Client: My target is a DUF6950 domain-containing protein from Methylocystaceae: MPMPITEERLDEYLDEVSEDVRFWQDSHCLLFLARWVAVVRPDFALEPLLGRVSGPVSAYRFLQREGGVDAYVSSEAARAGLALTTAAAARLGAIGLVRVPRAKGGDLTFGCIRTASRWSIRTREGLVELDASRIRVQPHLVWDV

The starting design is a 63-residue minibinder: PEAQEVTVYLRLPGDRRPLPATVPPGSTEEVTLELGDRRWTFVFEQTPDGSVDVSLSVEERRR

Predicted structure:
């Protein structure tokens, strides 16, 4: 039974995580997405994930065993009953993964959450938000929550 | 189409910052941002129809 998603509740969540120094130092971008799902869906069990991804080294090893972040997040989203959608069709509060090119080649995958008009992308230092209608490279995996 | 204004928004601990840019017709504007040991580059390009696309990339500046 999901709780209603409002701009106010999402904004409060984004501000809360942006201010939490421990979240940036000790947690992974998986927790950025998972904590938001837990806010919306009280029956989503967050505790098992907390024990596996406390710190970047443990999260990296865990994701390697799971076949990468795309596969792991897809599996967890399906288990939580989240509806797969697209970046263009995403509703307020949708979660996603976006690949950002590295200057020297390859890419890094980041977690993001859809606000009313932007994608809020989690980095190690804070949140970077861009107008969703203007981003040339859209999130490649998106779920409504 | 006229010059277009675009903004990158930041939520950092204790700090919320807009990073505005103005993109003239037919132009590309670049904004760089240092976050920790990473440099983020935002490239704004006004397309022929007057819309502005944003490309982003990241570079790690370790040591």
């Amino acid at each position: 039974m999901p709780m209603p998603i409002t701009e106010e509740r999402l904004d409060e969540y984004l501000d809360e995580v942006s201010e939490d120094v421990r979240f940036w130092q000790d947690s992974h971008c998986l927790l950025f997405l998972a904590r938001w799902v837990a806010v919306v869906r009280p029956d989503f069990a967050l505790e098992p994930l907390l024990g596996r991804v406390s710190g970047p080294v443990s999260a990296y090893r865990f994701l390697q065993r799971e076949g990468g972040v795309d596969a792991y997040v897809s599996s967890e989203a399906a288990r939580a009953g989240l509806a797969l959608t697209t970046a263009a069709a995403a509703r307020l509060g949708a979660i996603g993964l976006v690949r950002v090119p590295r200057a020297k080649g390859g890419d890094l995958t980041f977690g993001c959450i859809r606000t009313a008009s932007r994608w809020s992308i989690r980095t190690r230092e804070g949140l970077v938000e861009l107008d969703a209608s203007r981003i040339r490279v859209q999130p490649h995996l998106v779920w409504d929550v | 189409p006229e010059a277009q204004e675009v903004t990158v928004y930041l939520r950092l601990p204790g700090d919320r910052r807009p990073l505005p840019a103005t993109v003239p017709p037919g132009s590309t504007e670049e904004v760089t941002l240092e976050l920790g040991d990473r440099r983020w580059t935002f490239v704004f390009e006004q397309t022929p129809d007057g819309s502005v696309d944003v490309s982003l990339s990241v570079e790690e500046r370790r040591r």

How does it sit?

Consultant: Every structure and outcome here comes from computed predictions, not measured affinities. The binder's first strand pairs with the target backbone at L127 and E129, and its fifth at P101, A103, R134 and R136. Binder W40, F42 and L56 cover a hydrophobic patch including target V100, F110, V128 and L130, while binder R11 and R16 reach the target's helical D11 and D15.

Client: Binder Y9 rests against target R118, and binder L12 grazes target E125 and G126. Would Y9W+L12Q be an upgrade for binding?

Consultant: No, the prediction is more of a wash, so the starting design remains the current lead. W9 adds packing against target E129, but the pose shifts and binder D37 loses its salt bridge to target R124. Gains and losses may cancel.

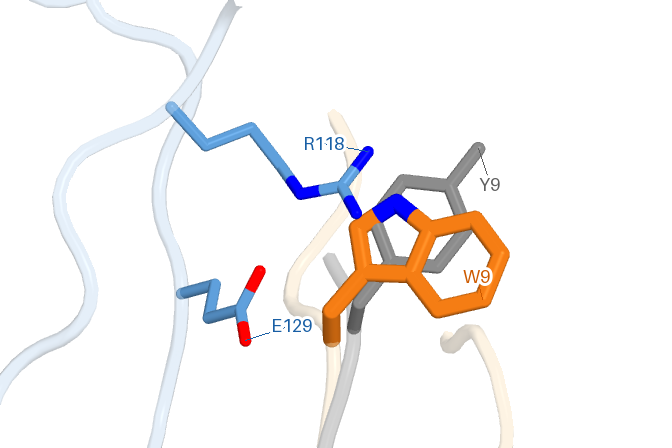
Y9W beside target R118 and E129, with the old side chain gray, the new one orange and target residues blue. Each close-up shows one of several predicted models, with close polar atoms joined by dashes; the description keeps to bonds found in a majority of the models.

Client: Binder L56 touches target V100 and L130, and binder S57 touches target P101. Does Y9W+L56P+S57V weaken or strengthen binding?

Consultant: It strengthens predicted binding and becomes the current lead. W9 and P56 keep their predecessors' contacts, while V57 meets target A103. Proline may restrain the backbone and valine suits strands, but no edit can take sole credit.

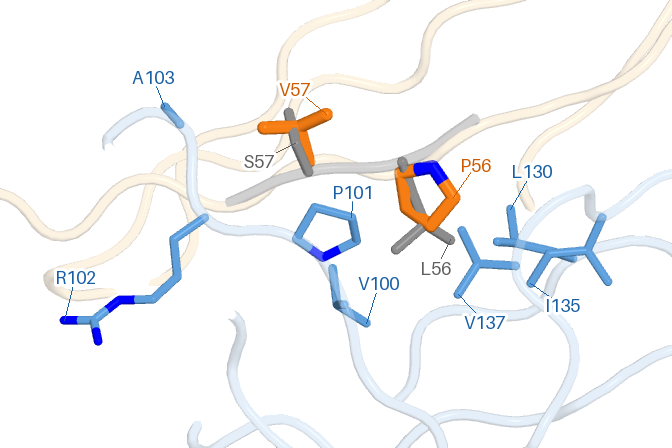
L56P+S57V near target V100, P101, A103 and L130.

Client: Binder R11 forms salt bridges with target D11, D15 and E129, and binder V52's backbone hydrogen-bonds to target R134. Is R11V+V52L neutral?

Consultant: Yes, it is predicted neutral and isn't kept. V11 loses the bridges but retains the backbone bond to target L127, and L52 lies against target R134. That packing, or valine's strand preference, may compensate.

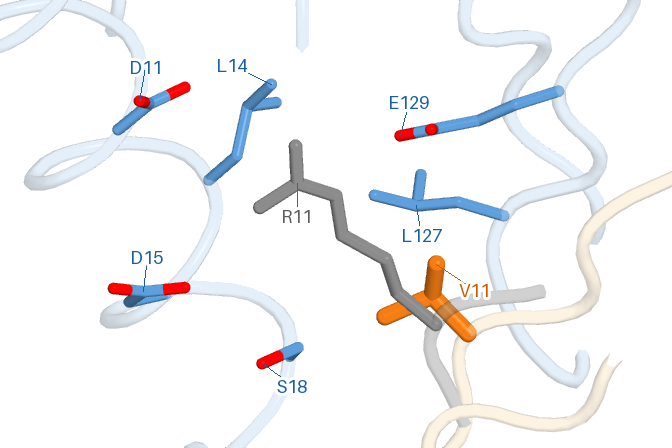
R11V near target D11, D15, L127 and E129.

Client: E5D+R11E replaces that same arginine and binder E5, which skims target R134. Gain, loss or neutral?

Consultant: A large predicted loss. E11 faces target D15 and E129, and binder R16 loses its bridge to target D11. Since valine is tolerated, charge repulsion is the likely problem.

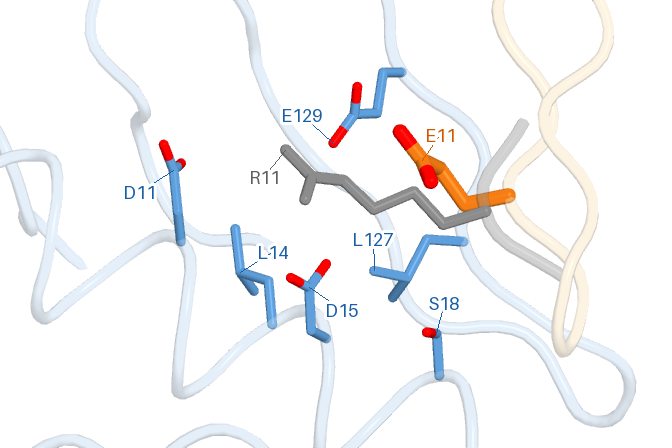
R11E near target D11, D15 and E129.

Client: Binder T47 and S51 make no lasting target contact. Suppose someone swaps in T47R+S51R. An upgrade?

Consultant: Yes, a predicted upgrade, and it becomes the current lead. Neither arginine makes a lasting contact either, so the contacts don't explain it.

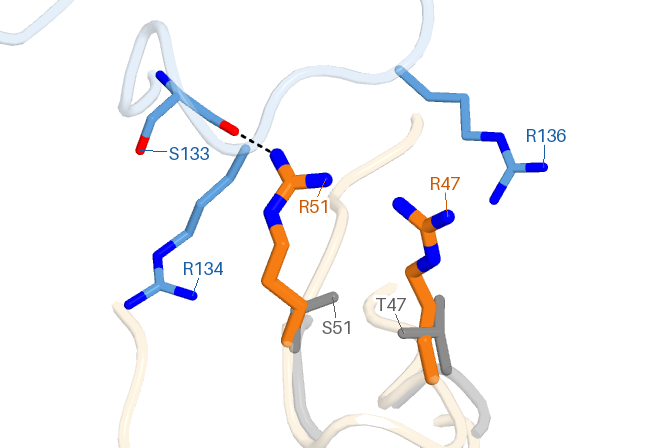
T47R+S51R with target S133, R134 and R136.

Client: Binder D53 packs against target R136 and forms a salt bridge with it; binder E2 and T7 have no stable target partners. Does E2P+T7A+D53T weaken or strengthen binding?

Consultant: It strengthens modelled binding, and all three edits join the current lead. T53 keeps the packing without the bridge. Threonine may suit the strand better, though the contacts reveal no clear cause.

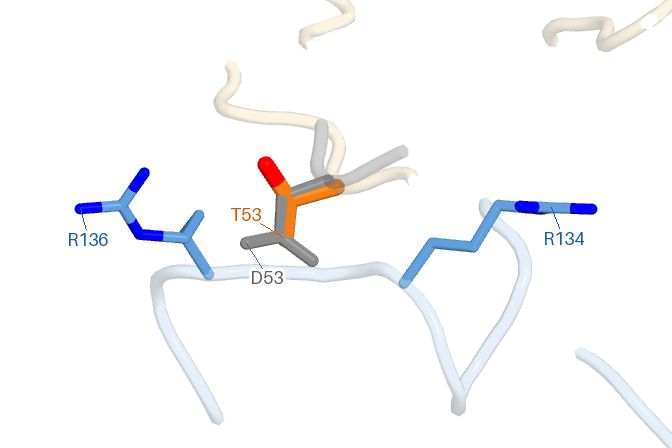
D53T near target R134 and R136.

Client: Binder W9, L12 and V57 now touch target R118, G126 and A103, respectively. Is W9Y+L12Q+V57T neutral?

Consultant: No, it's predicted to be detrimental. Y9 keeps the same partners, Q12 reaches target W24 and the E125 backbone, and T57 moves to target P101. Reduced hydrophobic surface may outweigh the new hydrogen bond.

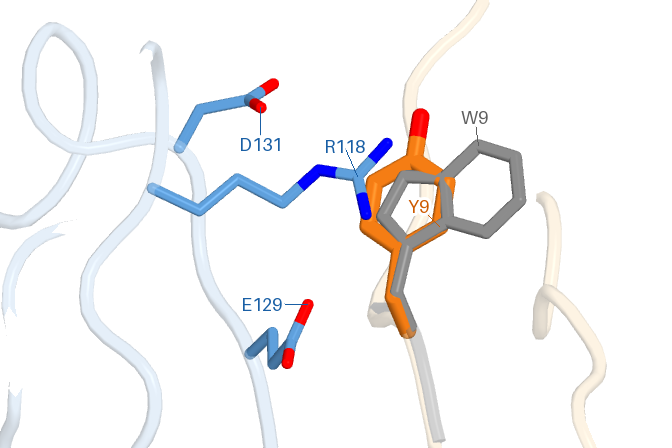
W9Y near target R118, E129 and D131.

Client: Binder R11 holds the acidic patch, L35 touches target T123 and E125, and binder F42 covers target V128 and L130. How would you label R11L+L35N+F42K?

Consultant: A large computed loss. No reliable pose emerges, so the new contacts are unknown. Putting a charged lysine against hydrophobic residues is a plausible cause, though it isn't isolated.

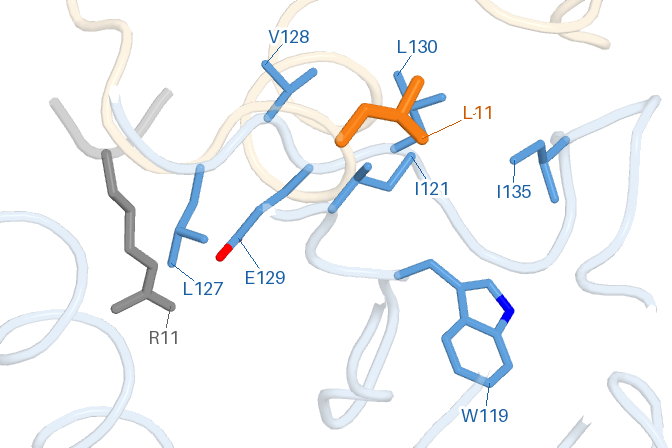
R11L overlaid on the current lead's pose, near target L127, V128 and E129.

Client: Binder G14's backbone hydrogen-bonds to target E19, and binder V58 nestles against target V100, R102 and L108. Would R11Y+G14Y+V58M, also replacing the bridging arginine, be an upgrade?

Consultant: No, a predicted downgrade. Y11 trades the salt bridges for a hydrogen bond to target R118, Y14 loses target E19, and M58 loses target V100. Any of these could contribute.

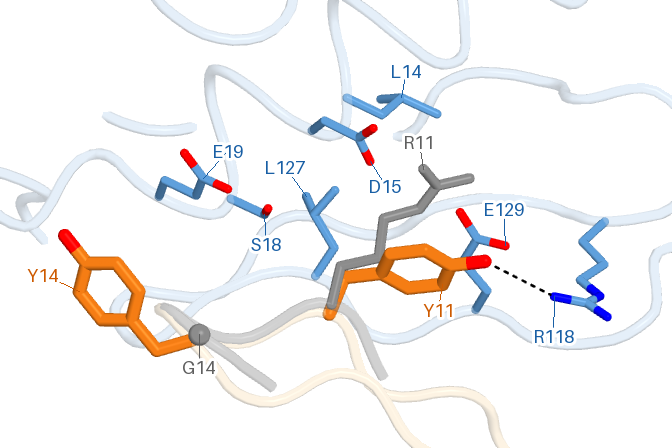
R11Y+G14Y near target D15, E19, R118 and E129.

Client: Binder V54 sits against target L130, R134 and I135. Does changing it along with that glycine, in G14H+V54R, weaken or strengthen binding?

Consultant: It greatly weakens predicted binding. H14 loses target E19. R54 keeps the backbone pairing and bridges to target D131, but gives up valine's packing. The bridge probably can't repay those losses.

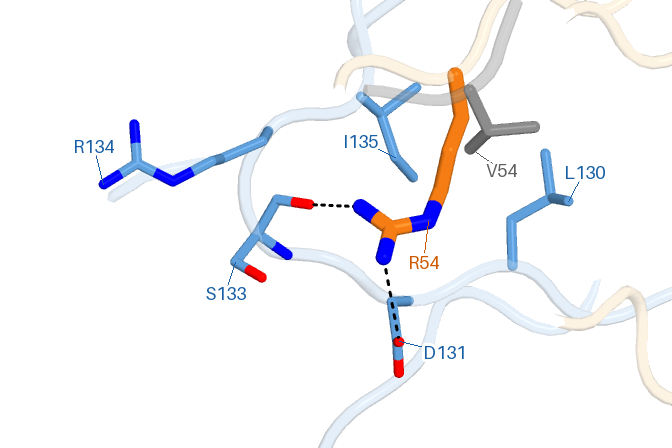
V54R near target L130, D131, R134 and I135.

Client: Binder T53 leans on target R136, with binder W9 and L12 still on target R118 and G126. Is W9Y+L12Q+T53L neutral?

Consultant: No, it's computed to be detrimental, although Q12 bonds to the target's E125 backbone and L53 touches target R134 and R136. Both rounds containing W9Y+L12Q fare worse, which casts suspicion on that pair without separating its members.

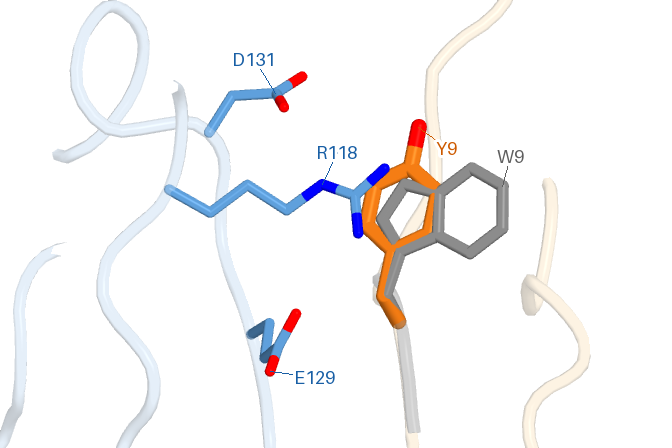
W9Y alongside target R118, E129 and D131.

Client: Binder L10, next to the bridging R11, brushes target L127 and V128, and binder R62 lies near the like-charged target K104. Is L10T+R11M+R62Y a gain, loss or neutral?

Consultant: A predicted loss. M11 lies against target L14, D15, S18 and L127 without salt bridges, T10 makes little contact, and Y62 none that lasts. The missing bridges may go uncompensated here, or T10 may unsettle the fold.

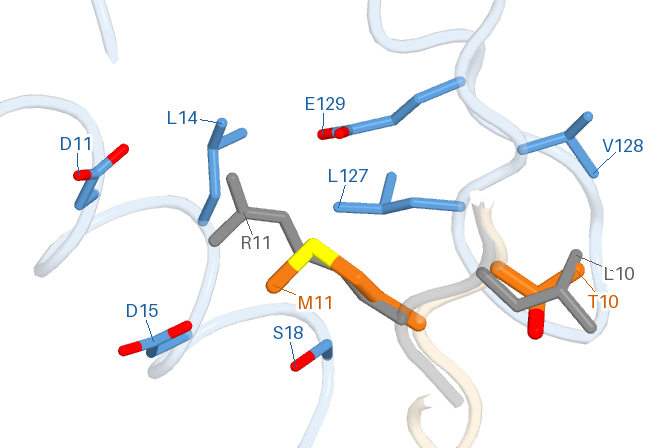
L10T+R11M near target L14, D15, L127 and V128.

Client: Suppose someone enlarges binder L10, at the interface's edge, and F42, over target V128 and L130. Is L10Y+F42W an upgrade?

Consultant: No, an expected downgrade. W42 keeps both partners and Y10 also meets target V128, while binder R11 loses packing against target E129. Crowding is possible, but the contacts don't settle it.

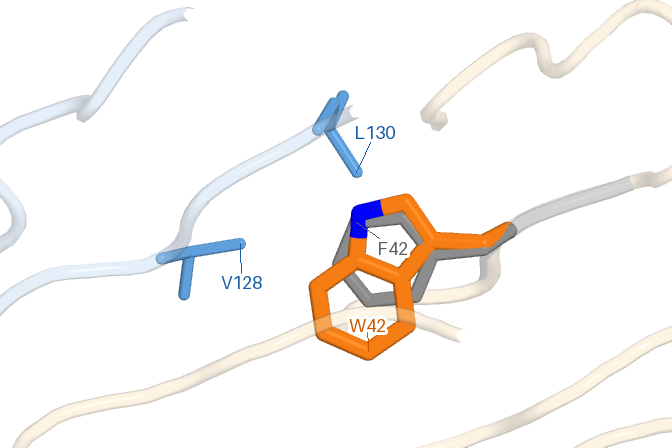
F42W beside target V128 and L130.

Client: Binder V8 touches target L130. Binder Q4 only grazes target R134, as binder R38 does target Q25, L108 and F110. Does Q4Y+V8L+R38G weaken or strengthen binding?

Consultant: It sharply weakens predicted binding. Y4 bonds to target R134 and L8 adds target V128, but binder V58 and E59 lose target L108 and A103, respectively. Glycine may loosen its strand, or leucine may crowd the interface.

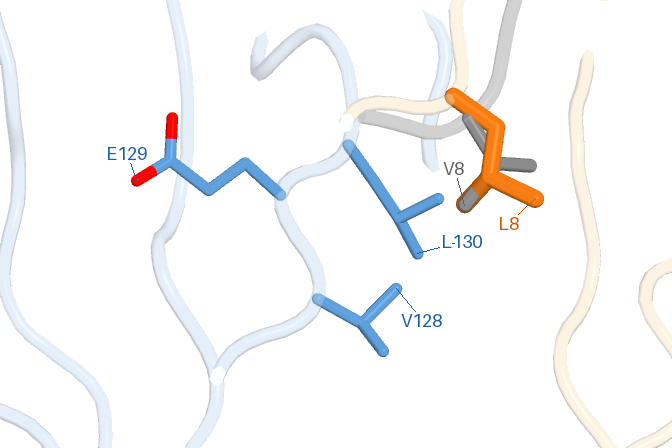
V8L near target V128, E129 and L130.

Client: Binder L12 and L35 flank the target's T123 to G126 turn, and binder T53 touches target R136. Is L12T+L35D+T53D neutral?

Consultant: No, it's predicted to be highly detrimental. D53 still touches target R136, but T12 hardly makes contact, D35 disengages, and binder R16 loses its bridge to target D15. Losing both leucines' packing probably matters, and target E125 may repel the new D35.

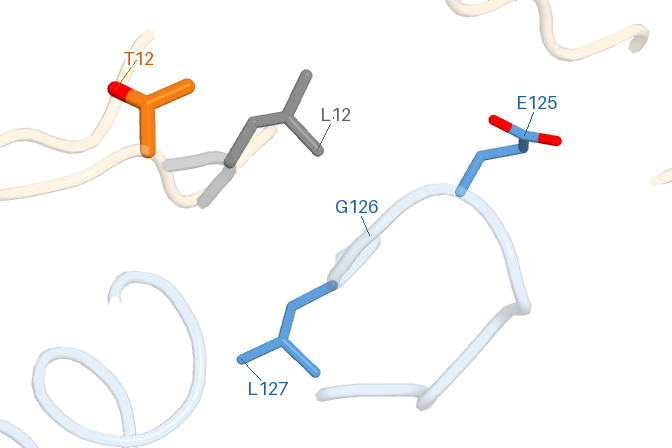
L12T near target E125, G126 and L127.

Client: Binder F42 and V58 cover hydrophobic surface including target V128 and V100, while binder S55 skims target R136. What label fits F42D+S55Q+V58A?

Consultant: A large predicted loss, with no dependable pose to inspect. Both variants with a charge at binder position 42 end this way, suggesting it needs a nonpolar residue, though each carries other edits.

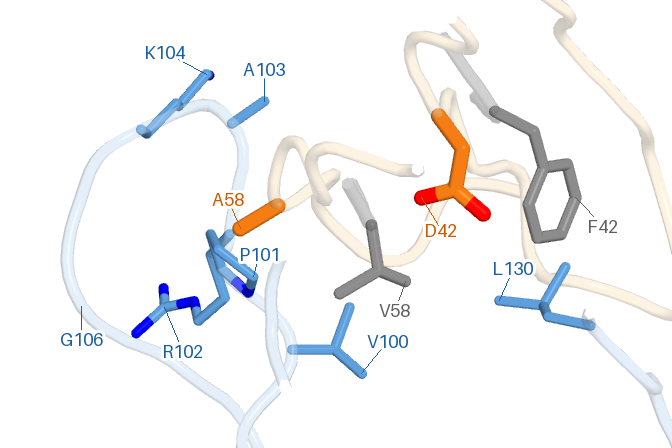
F42D+V58A overlaid on the current lead's pose, near target V100, R102, A103 and L130.

Client: Which design comes out best overall?

Consultant: The one carrying E2P+T7A+Y9W+T47R+S51R+D53T+L56P+S57V, predicted to bind far better than the start, with a confidently modelled interface: PPAQEVAVWLRLPGDRRPLPATVPPGSTEEVTLELGDRRWTFVFEQRPDGRVTVSPVVEERRR

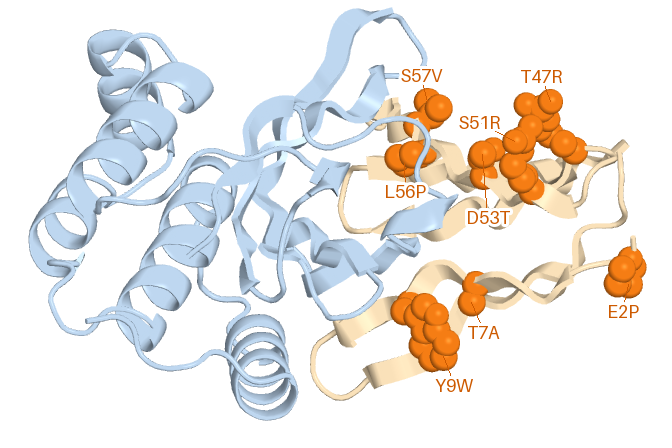
The whole final complex, with the target pale blue, the binder pale orange and side chains that differ from the start as orange spheres.

Client: What does this target want from a binder?

Consultant: The predictions favor backbone pairing through binder positions 9, 11, 54 and 58, around a hydrophobic center of V8, W40, F42, V54, P56 and V58. At the binder's edges, they favor tryptophan at 9, leucines at 12 and 35, and glycine at 14. Binder R11 and R16 complement the target's acidic patch, although valine at 11 is tolerated alongside V52L. Arginines at 47 and 51 help as a pair for unclear reasons, and the strand-friendly T53 and V57 belong to improved combinations.

Because the edits come in groups, single-position preferences remain inferences. The predictions argue against acids at binder 11 or 35, charge at 42 or 54, and glycine at 38. They also favor keeping the present side-chain sizes at 8, 42 and 58 over adding bulk.